The target is a bacterial CMP deaminase.

Target sequence: MNDKWDFRFLDVAQSISKWSKDPSTKVGAVIVDNNRRIVSTGYNGFPRLVEDAAERYNNRDEKLEMIIHGEINAIVFAKRDLADCTLYTYPLMPCSRCAAIVIQAGITRVVAPDHRINKQFERWNRSFDRSREMFREAGVAVDLIPFELYNQCT

Starting nanobody (both chains numbered sequentially): QVQLVESGGGLVQPGGSLRLSCAASGSGAIFFDMGWYRQAPGEQRESVASMNLAGKIRYADSVKGRFTISRDNAKNTVALQMNSLKPEDTAVYYCHALAVLRGLLDEYWGQGTQVTVSS

Structure prediction before any mutation:
Amino acid sequence: MNDKWDFRFLDVAQSISKWSKDPSTKVGAVIVDNNRRIVSTGYNGFPRLVEDAAERYNNRDEKLEMIIHGEINAIVFAKRDLADCTLYTYPLMPCSRCAAIVIQAGITRVVAPDHRINKQFERWNRSFDRSREMFREAGVAVDLIPFELYNQCT
Amino acid sequence: QVQLVESGGGLVQPGGSLRLSCAASGSGAIFFDMGWYRQAPGEQRESVASMNLAGKIRYADSVKGRFTISRDNAKNTVALQMNSLKPEDTAVYYCHALAVLRGLLDEYWGQGTQVTVSS
């Protein structure tokens, strides 16, 4: 595990998250193989070719029905086997619904900012606890790092 | 091939200002984080300032309030405005970038430009 490169890939995920049109939580995801090669990226948004209108993002019920989470977009866009890949997500680890899909995709390691140091995400703690439980049972390594507390290390 | 070219270094009196500029090139490369490191004689290379593709900025504590980083994403250029320069700022300044080329994320360095603050 190389902490320098984990921070760098989370920084890439943060950059990608800003492409999301979601007015609430903008999520970026990066899937990486063992050689620092980016296999796929994703951010939360409506499916491609679906009308991407701001009015839909601002209507909570409509948004929640149509939106695809960033990590799910990254998995779908990969178009390949994801065995032994690492998933980086920003600003949060996968929720419980997404964690199940991450496991089924064959991903063996997840890296995300440590949500427990940021109170604005406390309402998601139950879902993240469930995610960690499933990851532990499936043998998926989870590394929660203090990304928001660090200045650039190198 | 990725190439970073710095300019703008030189000799300046304490309290003076300099502006460093860096142009990044590389067919097919996407530049994520871009910024500046520096290395004084006998010291390790240290981060000075950076800005990622989404606009998040980081400064070393020693330069906050005196240095300002700016970036043009369309041209892949990054600049460092250095005000209120001190003798302690004397160093070789290197442009640094994290870029993806053919799917591989790696770091890239410029050749360095000397900044000397002489009392």
């Amino acid at each position: 595990m190389n902490d320098k490169w984990d921070f760098r890939f989370l920084d890439v995920a943060q950059s990608i998250s800003k492409w999301s049109k979601d007015p609430s939580t903008k999520v970026g995801a990066v899937i990486v193989d063992n050689n620092r090669r980016i296999v796929s990226t994703g951010y939360n948004g409506f499916p491609r070719l679906v009308e991407d209108a701001a009015e839909r993002y601002n209507n909570r019920d409509e948004k929640l029905e149509m939106i695809i989470h960033g990590e799910i977009n990254a998995i779908v866009f990969a178009k390949r086997d994801l065995a032994d890949c690492t998933l980086y997500t920003y600003p949060l680890m996968p929720c419980s619904r997404c964690a199940a899909i991450v496991i089924q995709a064959g991903i063996t390691r997840v890296v995300a900012p440590d949500h427990r140091i940021n109170k604005q995400f406390e309402r998601w703690n139950r879902s993240f606890d469930r995610s960690r439980e499933m990851f532990r049972e499936a043998g998926v390594a989870v590394d929660l790092i203090p990304f928001e507390l660090y200045n650039q290390c190198t | 091939q990725v190439q970073l070219v710095e300019s703008g270094g030189g000799l300046v009196q304490p309290g003076g200002s300099l502006r460093l500029s860096c142009a990044a090139s590389g067919s097919g490369a996407i530049f994520f984080d871009m910024g500046w490191y520096r290395q004084a004689p006998g010291e390790q290379r240290e981060s000075v300032a950076s800005m990622n593709l989404a606009g998040k900025i980081r400064y070393a504590d020693s330069v906050k309030g005196r240095f300002t980083i700016s970036r043009d994403n369309a041209k892949n250029t990054v600049a460092l405005q250095m005000n209120s320069l001190k003798p302690e700022d004397t160093a070789v300044y290197y442009c640094h970038a994290l870029a993806v080329l053919r799917g591989l994320l790696d770091e890239y360095w410029g050749q360095g430009t000397q900044v000397t603050v002489s009392s």

Every structure and effect described here is a model's prediction, and none has been tested by experiment.

The first step combines L53->Y, A54->P and Y59->R in the binder's CDR2. L53 grazes target S15 and W19, A54 rests against S15 and K18, and Y59 has no consistent partner. In this variant, predicted recognition of the target is far poorer, so the starting design remains the current lead. No reliable bound arrangement emerges. Proline may distort the loop or tyrosine may crowd it, but the mutations cannot be judged separately.

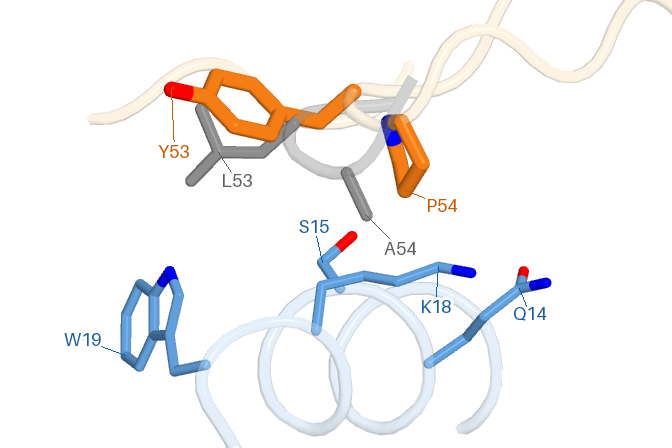
Binder mutations A54->P and L53->Y near target Q14, S15, K18 and W19, with old side chains gray, new ones orange and target residues blue. The close-ups each come from a single predicted structure, whose polar contacts are dashed; the text goes by what most predictions agree on, which may be fewer bonds.

Next comes L98->F in CDR3, where the leucine lies against target R8. Of the two, the current lead and the variant, the better predicted binder is the lead, by a wide margin. The variant finds no dependable placement on the target. The larger, more rigid ring may be hard to accommodate in this sequence, though no contacts are available to show why.

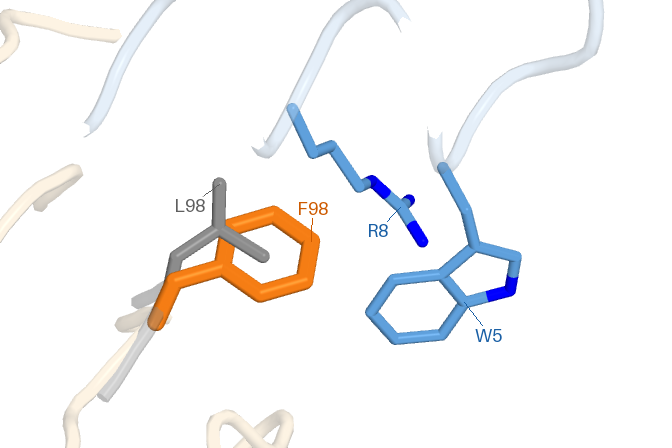
Binder mutation L98->F beside target W5 and R8.

L105->F changes a CDR3 leucine that nestles against target W5, F9 and V12 while its backbone hydrogen-bonds to that of R36. Modelling suggests much poorer binding, and the mutation is dropped. The complex can no longer be predicted with confidence. Phenylalanine is hydrophobic too, so the likely difficulty is its size and flat shape.

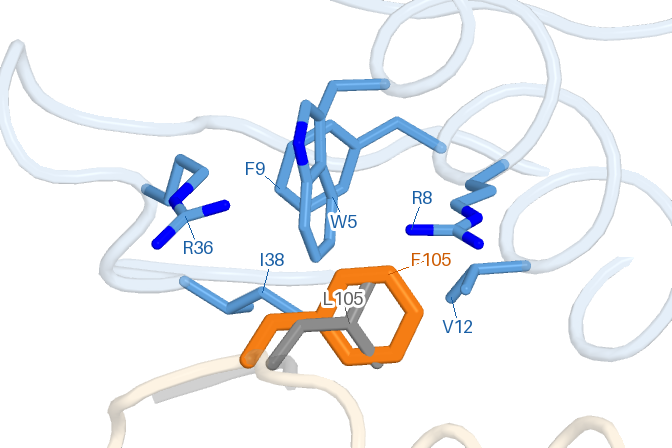
Binder mutation L105->F among target W5, F9, V12 and R36.

In CDR1, F32->Q replaces a ring that covers target V12 and S15. For this binder, the predicted association is disfavored relative to the current lead. Q32 still touches V12 and forms a hydrogen bond with S15, and binder L105 picks up target R8. However, binder N52 loses its own bond to S15, and binder K56 loses its salt bridge to target E148. The new polar contact apparently does not make up for these losses and the missing nonpolar ring.

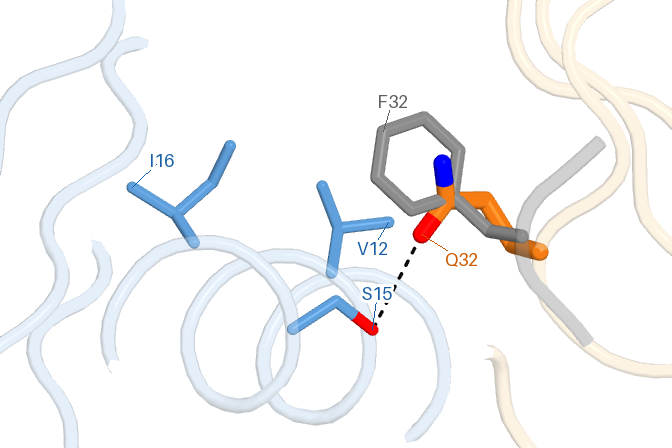
Binder mutation F32->Q near target V12, S15 and I16.

L105->V returns to the leucine seated on target W5, F9 and V12. In this variant, predicted recognition is poorer, and the lead is unchanged. The model offers no trustworthy complex. Valine is shorter and branches close to the backbone, so it probably cannot fill the same space. Together with the phenylalanine result, this suggests that shape matters here as well as hydrophobicity.

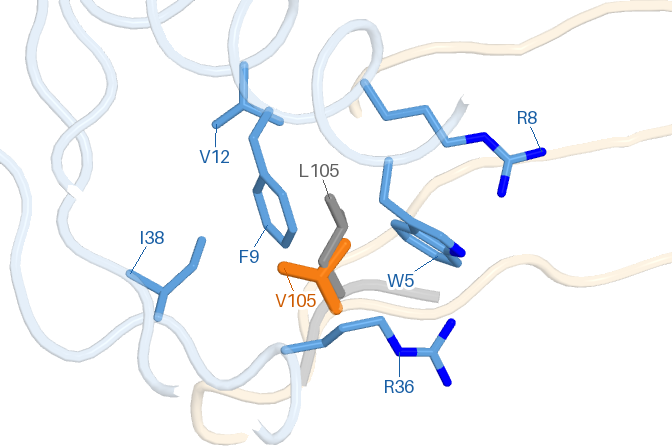
Binder mutation L105->V among target W5, F9, V12 and R36.

A54->Y alters, on its own, the CDR2 alanine whose methyl group meets target S15 and K18. Between this variant and the current lead, the lead is by far the better predicted binder. With tyrosine, the binding orientation becomes uncertain. The alanine sits close against a target helix, which plausibly leaves little room for a ring.

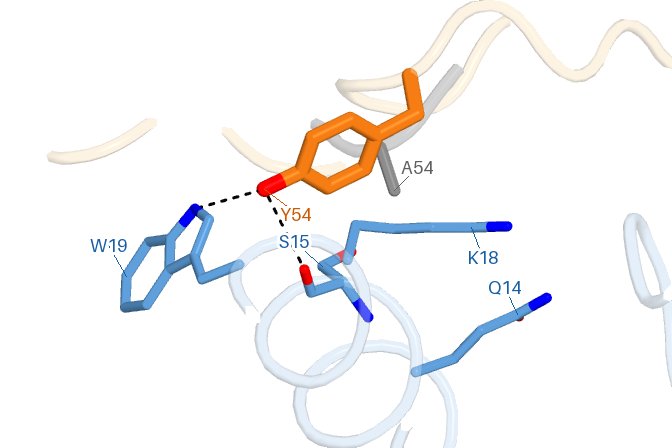
Binder mutation A54->Y near target Q14, S15, K18 and W19.

The next step joins D33->N in CDR1, K56->I in CDR2 and R102->G in CDR3. D33 lies near target D11, another negative charge; K56 pairs with E148; and R102 hydrogen-bonds to R37 through the backbone. Modelling suggests better binding, and the triple variant becomes the current lead. N33 now hydrogen-bonds to D11, I56 leans on Q14, G102 keeps the backbone bond, and binder R58 gains contact with target Y150. Replacing charge repulsion with a hydrogen bond is an appealing explanation, as is removing an arginine near the target's own arginines, but no single mutation can take the credit.

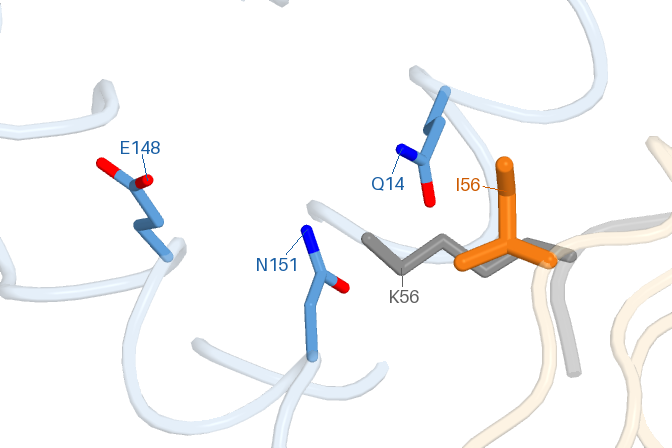
Binder mutation K56->I with target Q14, E148 and N151.

N52->Q lengthens a CDR2 residue that, in the current lead, sits against target D11 and hydrogen-bonds to both D11 and Q14. The variant's predicted association is disfavored relative to the lead. Q52 keeps both hydrogen bonds but no longer fits closely against D11. The extra methylene probably makes the same amide a less comfortable fit.

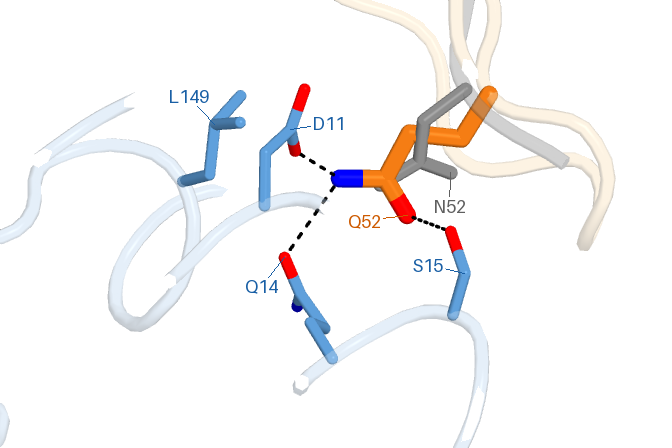
Binder mutation N52->Q near target D11, Q14 and S15.

L98->F is now tried in the current lead, where the leucine touches target W5 and R8. In this variant, predicted recognition is better, and it takes over as lead. F98 lies against R8 and D11, while binder E107 gains contact with W5. An aromatic face can pair well with arginine, which may contribute. The same mutation fared very badly in the starting design, so its value seems to depend on the changes at binder positions 33, 56 and 102. Which of them matters is unresolved.

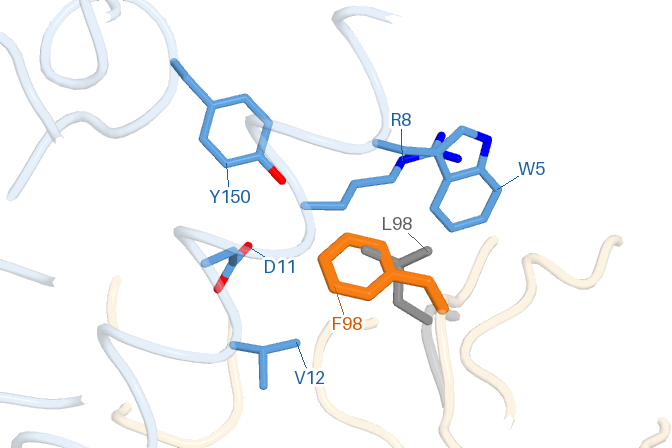
Binder mutation L98->F with target W5, R8 and D11.

G103->A adds a methyl group to a CDR3 residue whose backbone hydrogen-bonds to the backbone of target I38. Of the two designs, the better predicted binder is the variant, by a large margin, and it becomes the current lead. A103 makes the same bond and no new contact, so the contacts do not explain the gain. Alanine is less flexible than glycine and may help hold the loop in its bound shape.

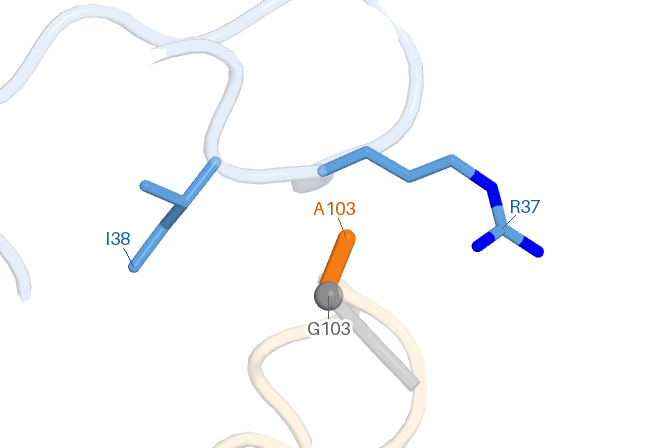
Binder mutation G103->A beside target R37 and I38.

A54->K puts a long, positively charged side chain in place of the alanine next to target S15 and K18. Modelling suggests far poorer binding, and the alanine stays. No convincing docked structure results. Repulsion from K18 could play a part, but since neutral tyrosine also fared badly, crowding is the simpler shared explanation.

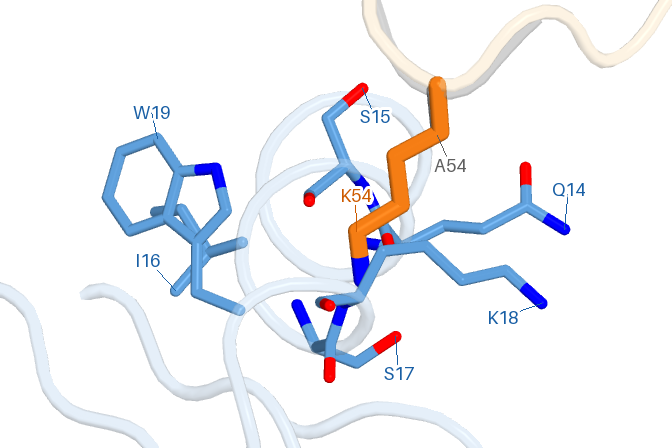
Binder mutation A54->K, laid onto the earlier design's pose, near target Q14, S15, K18 and W19.

S50->Y in CDR2 comes together with V100->W and D106->T in CDR3. S50 has no regular contact with the target, V100 only brushes I38, and D106 forms a salt bridge with R36. For the binder carrying all three, predicted association is strongly disfavored relative to the current lead. Its position on the target is left unresolved. Either added ring or the removal of the charge could be responsible.

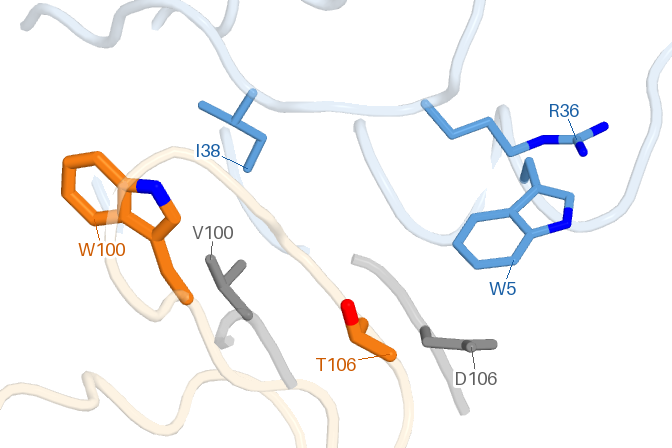
Binder mutations V100->W and D106->T with target W5, R36 and I38.

A54->Q places a neutral, polar side chain at the alanine facing target S15 and K18. In this variant, predicted recognition is much poorer, and the lead stands. Q54 keeps both contacts and adds a hydrogen bond to S15, and binder L105 gains target R8. Yet the bonds from binder N33 to target D11 and from binder N52 to target Q14 disappear. A larger residue here seems to disturb its neighbors' interactions, even when it makes a bond of its own.

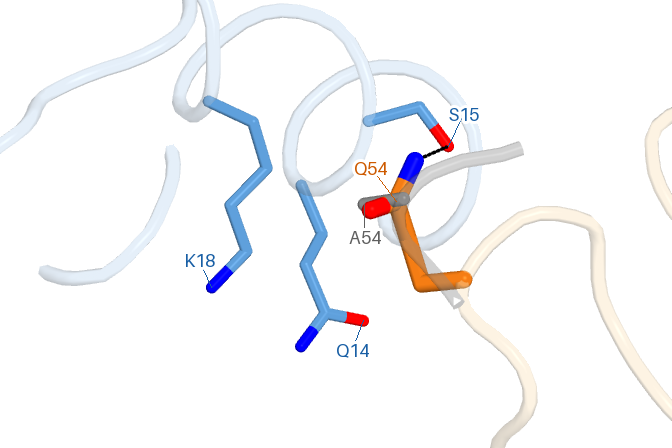
Binder mutation A54->Q near target Q14, S15 and K18.

L104->E changes a CDR3 leucine that lies along target R36 and R37. Compared with this variant, the current lead is the better predicted binder. E104 stays against R36 and forms a salt bridge with it, but contact with R37 goes, as does that between binder I56 and target Q14. Binder D106 already pairs with R36 in the lead, so a second acid may add less than leucine's nonpolar contact with both arginines.

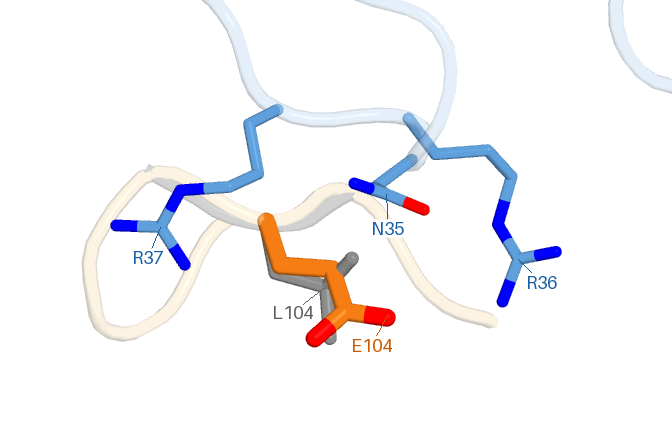
Binder mutation L104->E beside target N35, R36 and R37.

L105->E introduces a charge at the leucine that contacts target W5, F9 and V12 and is tied to R36 by backbone hydrogen bonds. Modelling suggests far poorer binding, and the leucine is kept. The variant cannot be placed reliably. A carboxylate would probably pay heavily for giving up water on this nonpolar patch, and like phenylalanine and valine it lacks leucine's shape.

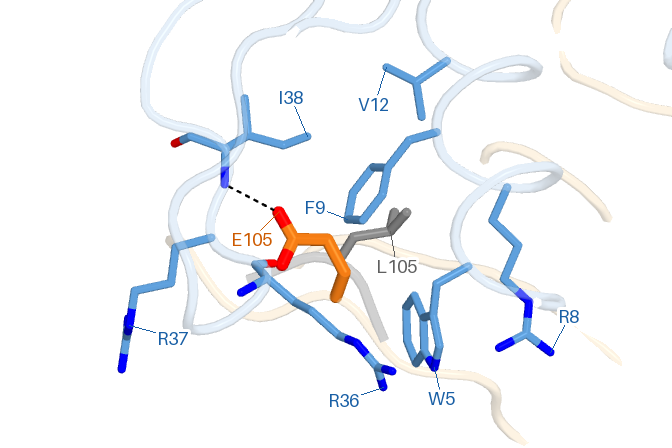
Binder mutation L105->E among target W5, F9, V12 and R36.

Another step combines A54->I, F98->W and D106->Q. In the current lead, A54 touches target S15 and K18, F98 touches R8 and D11, and D106 pairs with R36. The variant's predicted association is heavily disfavored relative to the lead. The binder shifts on the target: I54 meets Q14 as well as S15 and K18, W98 lies against K4, W5 and R8, and Q106 has no lasting partner. Binder V100 and L105 gain contact with target I38 and R8, respectively, but N33 loses its bond to D11, and both N52 and I56 lose Q14. This resembles the disruption seen with A54->Q, although all three mutations may contribute.

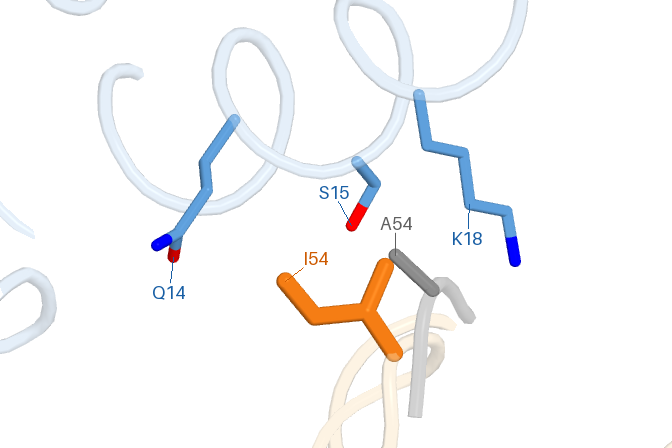
Binder mutation A54->I near target Q14, S15 and K18.

E107->L replaces a CDR3 glutamate that forms salt bridges with target K4 and R8 and touches W5. In this variant, predicted recognition is far poorer, so the glutamate remains. L107 touches W5 and R8 but cannot pair with either charge. Binder L105 also loses a backbone hydrogen bond to target R36, while binder L53 gains one to S15. The negative charge appears to be what this positive end of the helix needs.

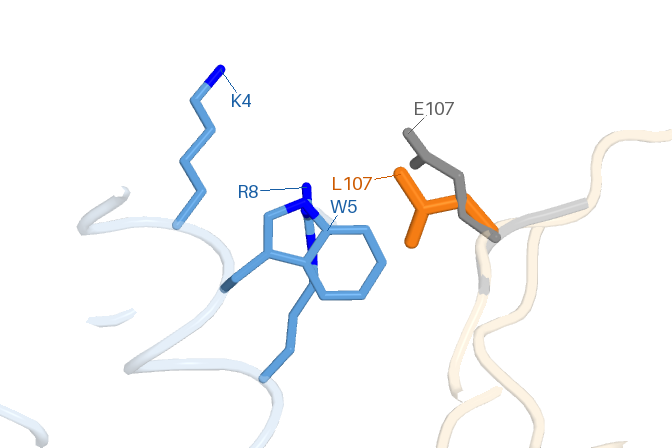
Binder mutation E107->L with target K4, W5 and R8.

I56->V shortens the CDR2 residue resting on target Q14. Of the two, the current lead and the variant, neither is clearly the better predicted binder, and the lead keeps its isoleucine. V56 still meets Q14, and binder R58 gains contact with target F7. The extra carbon of isoleucine seems to matter little.

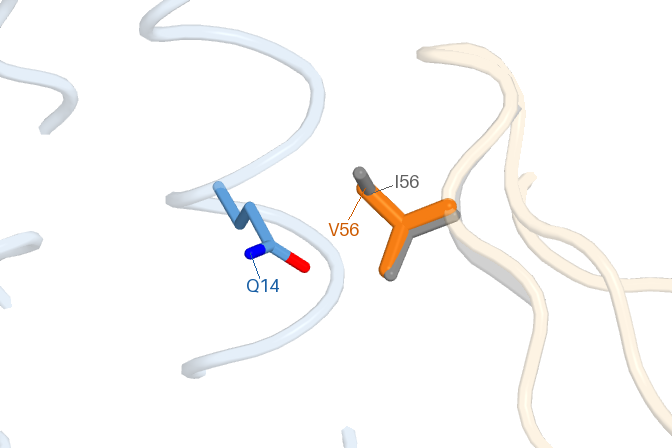
Binder mutation I56->V beside target Q14.

The best design overall carries D33->N, K56->I, L98->F, R102->G and G103->A. It is predicted to bind far better than the starting nanobody, with a confidently modelled interface.

Final sequence: QVQLVESGGGLVQPGGSLRLSCAASGSGAIFFNMGWYRQAPGEQRESVASMNLAGIIRYADSVKGRFTISRDNAKNTVALQMNSLKPEDTAVYYCHAFAVLGALLDEYWGQGTQVTVSS

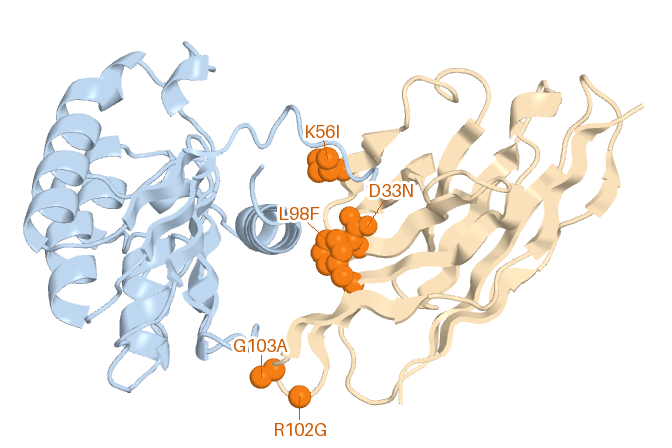
The whole final complex, with the target pale blue, the binder pale orange and side chains that differ from the start as orange spheres.

The predictions favor a binder that grips both the target helix running through K4 to K18 and the loop at R36 to I38. Along the helix, they favor leucine at binder position 105 against W5, F9 and V12, an acid at 107 for K4 and R8, and phenylalanine at 32 over V12 and S15. Phenylalanine at 98 helps beside R8, but only in the background containing N33, I56 and G102. Around target D11 and Q14, the favored design uses short amides at 33 and 52 and either isoleucine or valine at 56. At the target loop, it makes backbone hydrogen bonds through 102, 103 and 105, with alanine much preferred to glycine at 103, leucine at 104 and aspartate at 106. The roles of N33, G102 and D106 rest on contacts and combined mutations alone.

The predictions argue against anything larger than alanine at binder position 54, a change of shape or charge at 105, a longer amide at 52 and removal of the acid at 107. They also disfavor trading nonpolar contact at 32 or 104 for a new hydrogen bond or salt bridge.